# Nanobody mutations against a DUF3969 family protein

The target is a DUF3969 family protein from Bacillota.

Target sequence: MKLIIEIDNDTYLQSYLSILSIGVLECLEKKLISYDDAMNILYFPGIIDKFEEIFPDLGNALHLGTELEDVAELIPEKLAQSICEIRKLNSKSIKFDASKKQHVFYKLI

Starting nanobody sequence: QLQLVESGGGLVQAGGSMRLSCAASRNIENLEAGWHRQAPGKQRELVAKIYGESTDYADSVKGRFTISRDNTKNTVYLQMNSLKVEDTAVYYCAATIPVVNVSYWGQGTQVTVSS

All structures and outcomes described here are computed predictions, plausible but untested by experiment.

## Step 1

What happens with arginine in place of the binder's Glu53? In the starting design, this CDR2 glutamate lies close to the target's Asp49, which is also negatively charged.

Result: The variant ranks higher and becomes the template, the best design so far and the basis for further mutations. Arg53 rests against Asp49 without forming a salt bridge, so the gain probably comes from relieving charge repulsion.

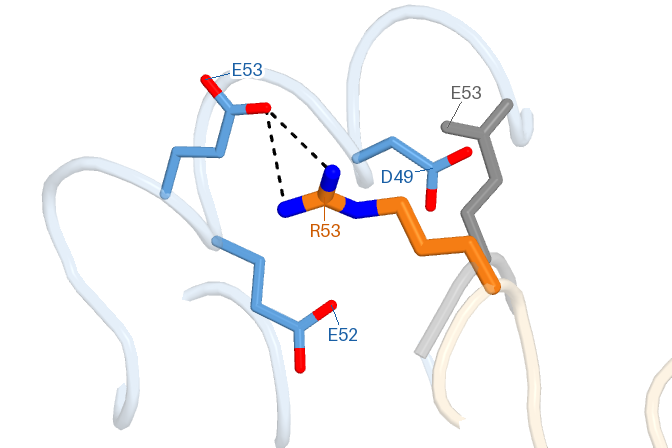
Arginine (new, orange) in place of the binder's Glu53 (old, gray), with the target's Asp49, Glu52 and its own Glu53 in blue. Each close-up shows one of several predicted models, with close polar atoms joined by dashes; the text counts only contacts that most of the models share.

## Step 2

How does the binder fare with valine in place of Asn30 and aspartate in place of Gly52? Asn30, in CDR1, sits against the target's Thr66 and hydrogen-bonds to its backbone. Gly52, in CDR2, has no consistent contact.

Result: It ranks far lower, and the template stays. No reliable binding position is predicted. Valine cannot make a side-chain hydrogen bond, and aspartate adds negative charge near an acidic surface, so either could be responsible.

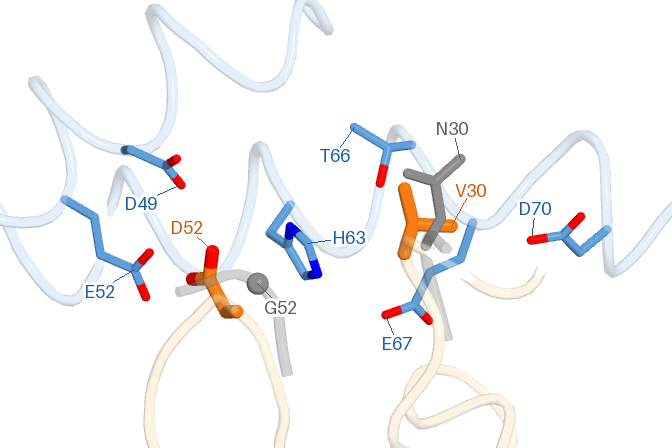
Valine in place of Asn30 and aspartate in place of Gly52, with target residues including Asp49, Glu52 and Thr66.

## Step 3

What does serine do in place of Leu31? This CDR1 leucine lies against the target's Asp70.

Result: The design ranks lower, so leucine is kept. Serine only grazes Asp70, and the binder's Ile97 loses the target's Leu74, although binder Val100 gains target Val71. Serine seems too small to fill the leucine's space.

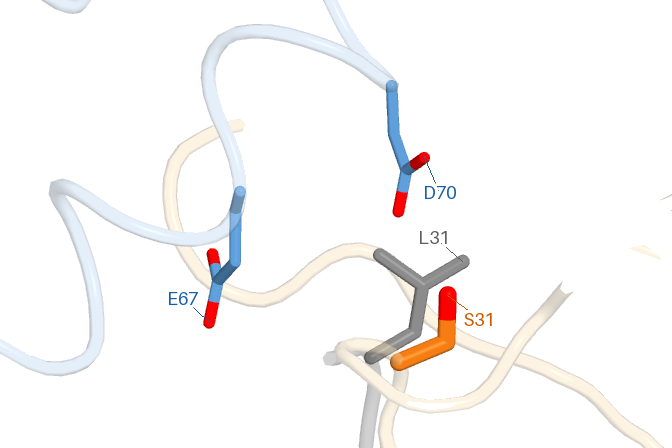
Serine in place of Leu31, with the target's Glu67 and Asp70.

## Step 4

What follows from histidine in place of Val100? This CDR3 valine touches the target's Lys78.

Result: Histidine ranks lower and is dropped. It reaches the target's Val71, Ile75, Lys78 and Gln81 and hydrogen-bonds to Ser82. However, the binder's Pro98 loses contact with target Glu67, while its neighbor Val99 loses its backbone hydrogen bond to Glu67 and its contact with Ser82. The larger ring appears to gain its contacts by displacing the rest of the loop.

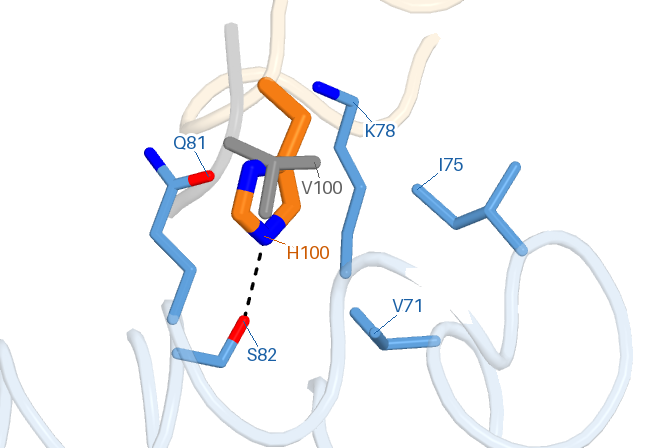
Histidine in place of Val100, with the target's Val71, Ile75, Lys78, Gln81 and Ser82.

## Step 5

How does methionine behave in place of Arg26? This CDR1 arginine forms salt bridges with the target's Asp70 and Glu73 and leans on Leu74.

Result: The variant ranks lower, and arginine stays. Methionine keeps the Leu74 contact but cannot form salt bridges, which suggests that a long nonpolar chain does only part of arginine's job.

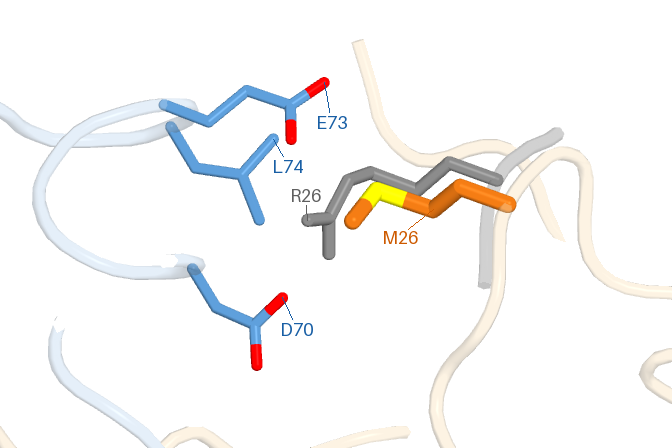
Methionine in place of Arg26, with the target's Asp70, Glu73 and Leu74.

## Step 6

What about tryptophan in place of Arg26 together with histidine in place of Leu31? Both original CDR1 residues meet the target's Asp70, and the arginine also reaches Glu73 and Leu74.

Result: This pair ranks far lower and is set aside, with a modelled complex too uncertain to show contacts. Losing the positive charge while crowding rings near Asp70 is a plausible cause, but the mutations cannot be judged separately.

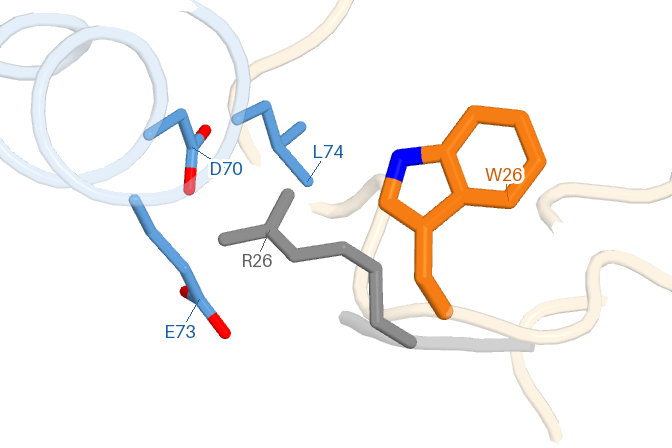
Tryptophan in place of Arg26, with the target's Asp70, Glu73 and Leu74.

## Step 7

What changes with glutamine in place of Arg26? The template's arginine pairs with the target's Asp70 and Glu73 and lies along Leu74.

Result: Glutamine ranks lower, leaving the template unchanged. It merely brushes those target residues. Since neither a polar nor a nonpolar neutral side chain matches arginine, this position probably needs positive charge as well as reach.

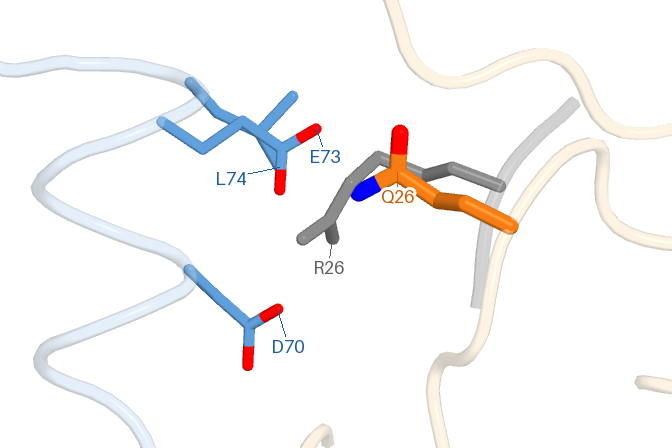
Glutamine in place of Arg26, with the target's Asp70, Glu73 and Leu74.

## Step 8

What is the effect of aspartate in place of Asn30 and leucine in place of Tyr51? Asn30 hydrogen-bonds to the backbone of the target's Thr66, and Tyr51, in CDR2, to the target's Glu67.

Result: The design ranks far lower, and neither mutation is kept. The binder cannot be placed on the target with any certainty. Each mutation removes a hydrogen-bond donor, and aspartate may also be repelled by nearby acids, though their shares of the loss are unknown.

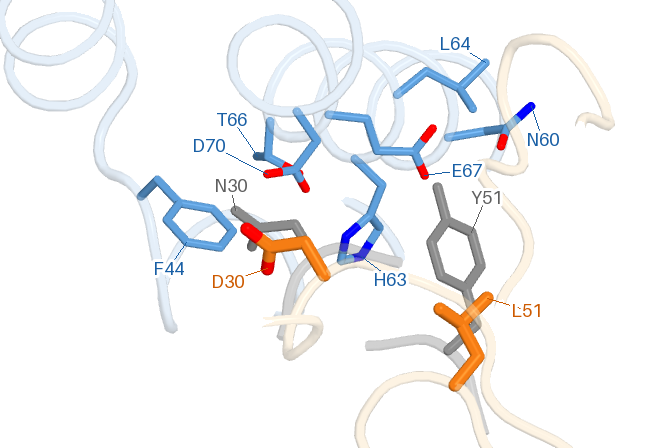
Aspartate in place of Asn30 and leucine in place of Tyr51, with target residues including His63, Thr66 and Glu67.

## Step 9

How does the binder respond to leucine in place of Asn30 and valine in place of Ile97? Asn30 bonds to the target backbone at Thr66, while Ile97, in CDR3, sits against the target's Leu74 and Ile75.

Result: With no dependable arrangement predicted for the complex, the variant ranks far lower and is discarded. Leucine cannot supply asparagine's hydrogen bond, and the shorter valine may cover the hydrophobic patch less well. Either or both could matter.

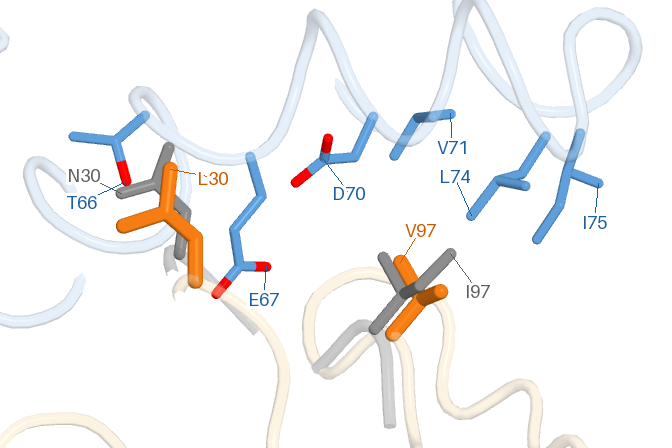
Valine in place of Ile97 and leucine in place of Asn30, with target residues including Thr66, Leu74 and Ile75.

## Step 10

What comes of arginine in place of both Glu29 and Tyr51? Glu29, in CDR1, has no stable contact, and Tyr51 hydrogen-bonds to the target's Glu67.

Result: The pair ranks higher, and both mutations enter the template. Arg51 forms a salt bridge with Glu67, while Arg29 has no regular partner. The salt bridge may help, as may the more positive charge facing an acidic target, but this step does not separate the mutations.

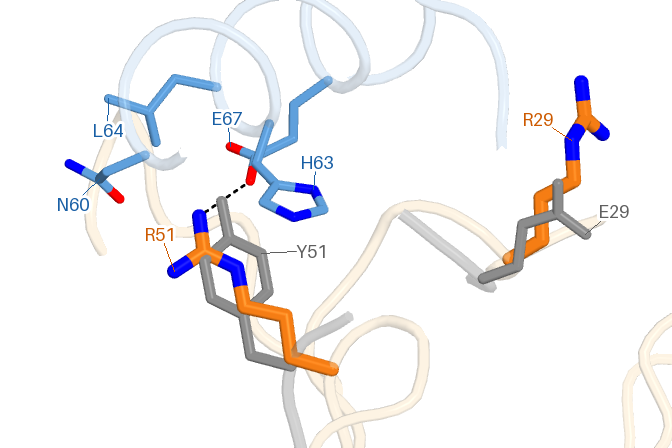
Arginine in place of both Tyr51 and Glu29, with the target's Asn60, His63, Leu64 and Glu67.

## Step 11

What happens with glycine in place of Val102? This CDR3 valine rests on the target's Ile75.

Result: The design ranks lower, so valine remains. Glycine makes no lasting contact, and the binder's Ile97 and Val99 lose their packing against target Leu74 and Glu67, respectively. Binder Arg51 gains a hydrogen bond to target Asn60, and binder Val100 meets target Val71. Lost hydrophobic contact and a more flexible loop probably outweigh these additions.

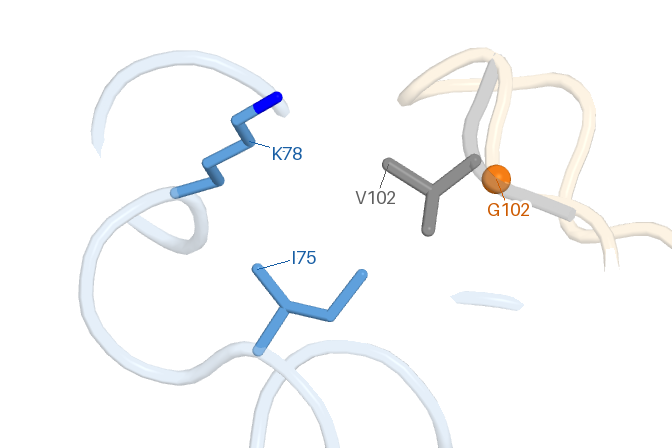
Glycine in place of Val102, with the target's Ile75 and Lys78.

## Step 12

How does serine compare in place of Asn30? The binder's asparagine touches the target's Thr66 and hydrogen-bonds to its backbone.

Result: Serine ranks lower and is not adopted. It preserves those interactions and also touches the target's Glu67, so the contacts do not explain the drop.

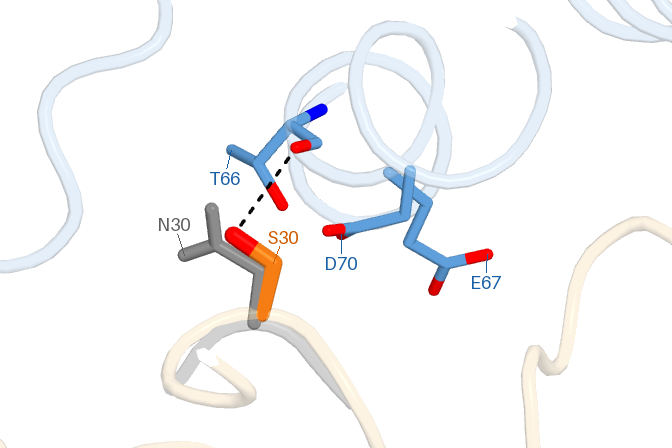
Serine in place of Asn30, with the target's Thr66, Glu67 and Asp70.

## Step 13

What does tyrosine do in place of Leu31? The template's leucine sits against the target's Asp70.

Result: This variant ranks far lower, and leucine stays. Tyrosine keeps the Asp70 contact and adds a hydrogen bond to it, but the interface rearranges. The binder's Arg29 and Ile97 gain contacts with target Pro45 and Glu67, respectively, and binder Asn30 trades packing against target Thr66 for a new hydrogen bond to it. Binder Arg51 loses its salt bridge with Glu67, and framework Leu2 leaves target Leu74. The bulky ring likely shifts the binder out of a better fit.

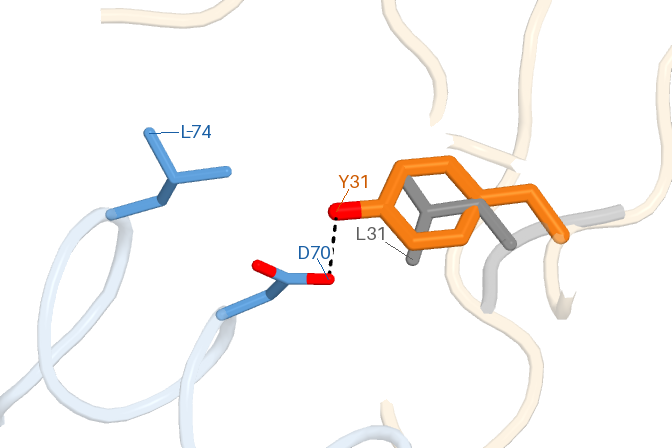
Tyrosine in place of Leu31, with the target's Asp70 and Leu74.

## Step 14

What about leucine in place of Tyr104? This CDR3 tyrosine only skims the target's Leu74 and Ile75.

Result: Leucine ranks far lower and is dropped. It retains a faint contact with Leu74, and so small a change does not account for so large a loss. The tyrosine ring may support the shape of CDR3.

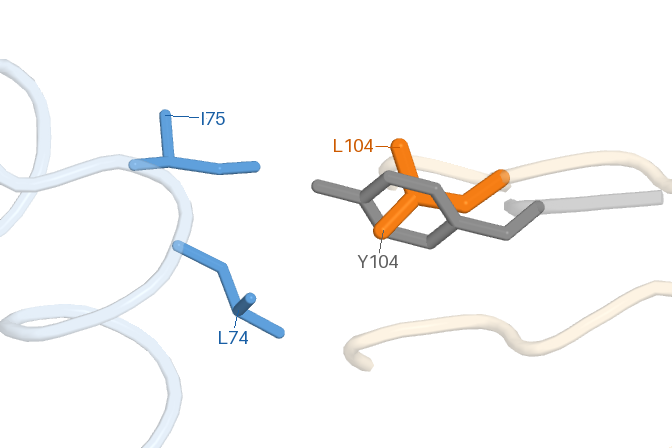
Leucine in place of Tyr104, with the target's Leu74 and Ile75.

## Step 15

What follows from aspartate in place of Arg51? This CDR2 arginine forms a salt bridge with the target's Glu67.

Result: The charge reversal ranks lower, so arginine is retained. Aspartate finds no steady partner, probably because it is short and carries the same charge as Glu67.

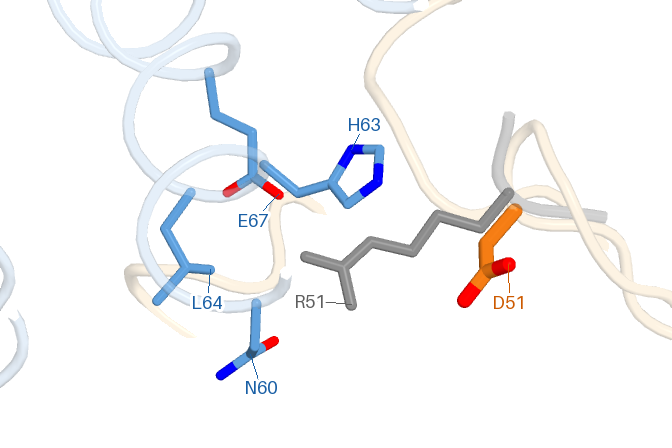
Aspartate in place of Arg51, with the target's Asn60, His63, Leu64 and Glu67.

## Step 16

How does the binder fare with asparagine in place of Pro98? This CDR3 proline lies against the target's Glu67.

Result: It ranks far higher and becomes the template. The backbone of Asn98 hydrogen-bonds to Glu67, while neighboring Val99 stops packing against that residue. The binder's Arg51 exchanges its Glu67 salt bridge for one with target Glu52 and a hydrogen bond to target Asn60. Binder Arg29 gains a salt bridge with target Glu69. Proline has no backbone NH to donate, so supplying one probably lets CDR3 hold Glu67 and frees Arg51 to pair elsewhere. Whether the asparagine side chain itself matters is untested.

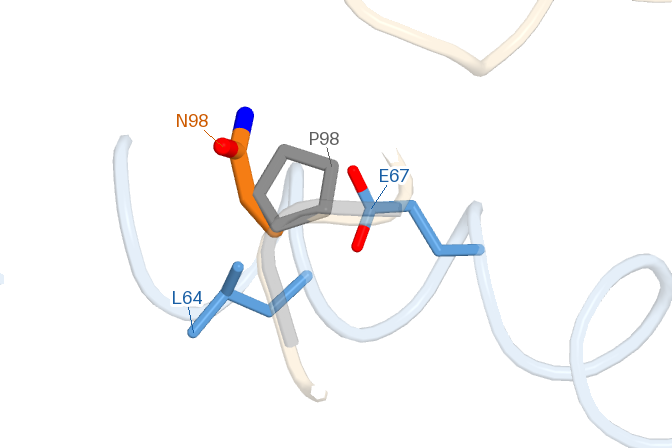
Asparagine in place of Pro98, with the target's Leu64 and Glu67.

## Step 17

What changes with threonine in place of Arg53? In the current template, this CDR2 arginine hydrogen-bonds through its backbone to the target's Asp49.

Result: The two rank about the same, and the template keeps arginine. Threonine preserves the backbone bond and adds a side-chain hydrogen bond to Asp49. This supports the idea that avoiding negative charge here matters more than supplying positive charge.

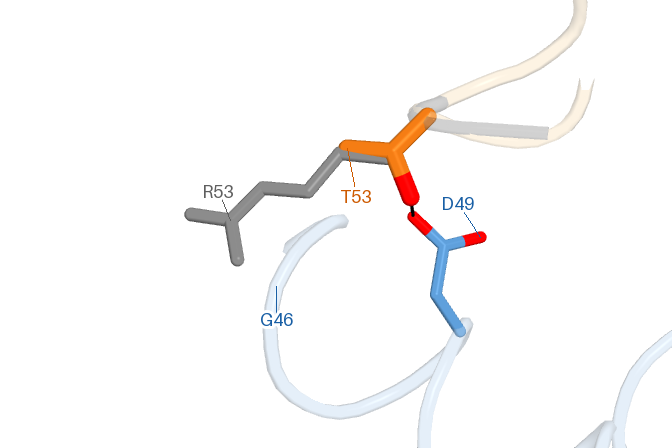
Threonine in place of Arg53, with the target's Gly46 and Asp49.

## Which design ranks highest?

The design from step 16 is the best overall, ranking far higher than the start, with a confidently predicted interface. It carries arginine in place of Glu29, Tyr51 and Glu53, and asparagine in place of Pro98.

Final nanobody sequence: QLQLVESGGGLVQAGGSMRLSCAASRNIRNLEAGWHRQAPGKQRELVAKIRGRSTDYADSVKGRFTISRDNTKNTVYLQMNSLKVEDTAVYYCAATINVVNVSYWGQGTQVTVSS

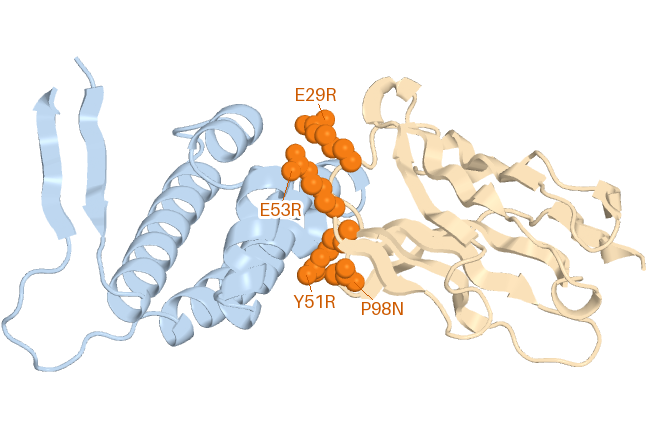
The whole final complex, with the target in pale blue, the binder in pale orange and side chains that differ from the start as orange spheres.

## What does this target want from a binder?

The predictions favor positive charge and hydrogen-bond donors against this acidic, mostly helical site. The binder's Arg26 pairs with target Asp70 and Glu73, its Arg29 with target Glu69, and its Arg51 with target Glu52, although Arg29 is never tested alone. Binder position 53 accepts arginine or threonine. Asparagine is preferred at binder position 30, against target Thr66, and the backbone at binder positions 98 and 99 should be free to donate hydrogen bonds to target Glu67.

They also favor medium-sized hydrophobic side chains for packing. The binder's Leu31 fits against target Glu67 and Asp70, while its Ile97, Val99, Val100 and Val102 cover the target's Leu64, Leu74, Ile75, Lys78, Ser82 and Ile86. Tyrosine is strongly preferred to leucine at binder position 104, despite its modest contact.

In the binder, the predictions argue against acidic residues at 51 and 53, neutral ones at 26, proline at 98, very small side chains at 31 and 102, and bulky rings at 31 and 100, even when those rings add hydrogen bonds of their own.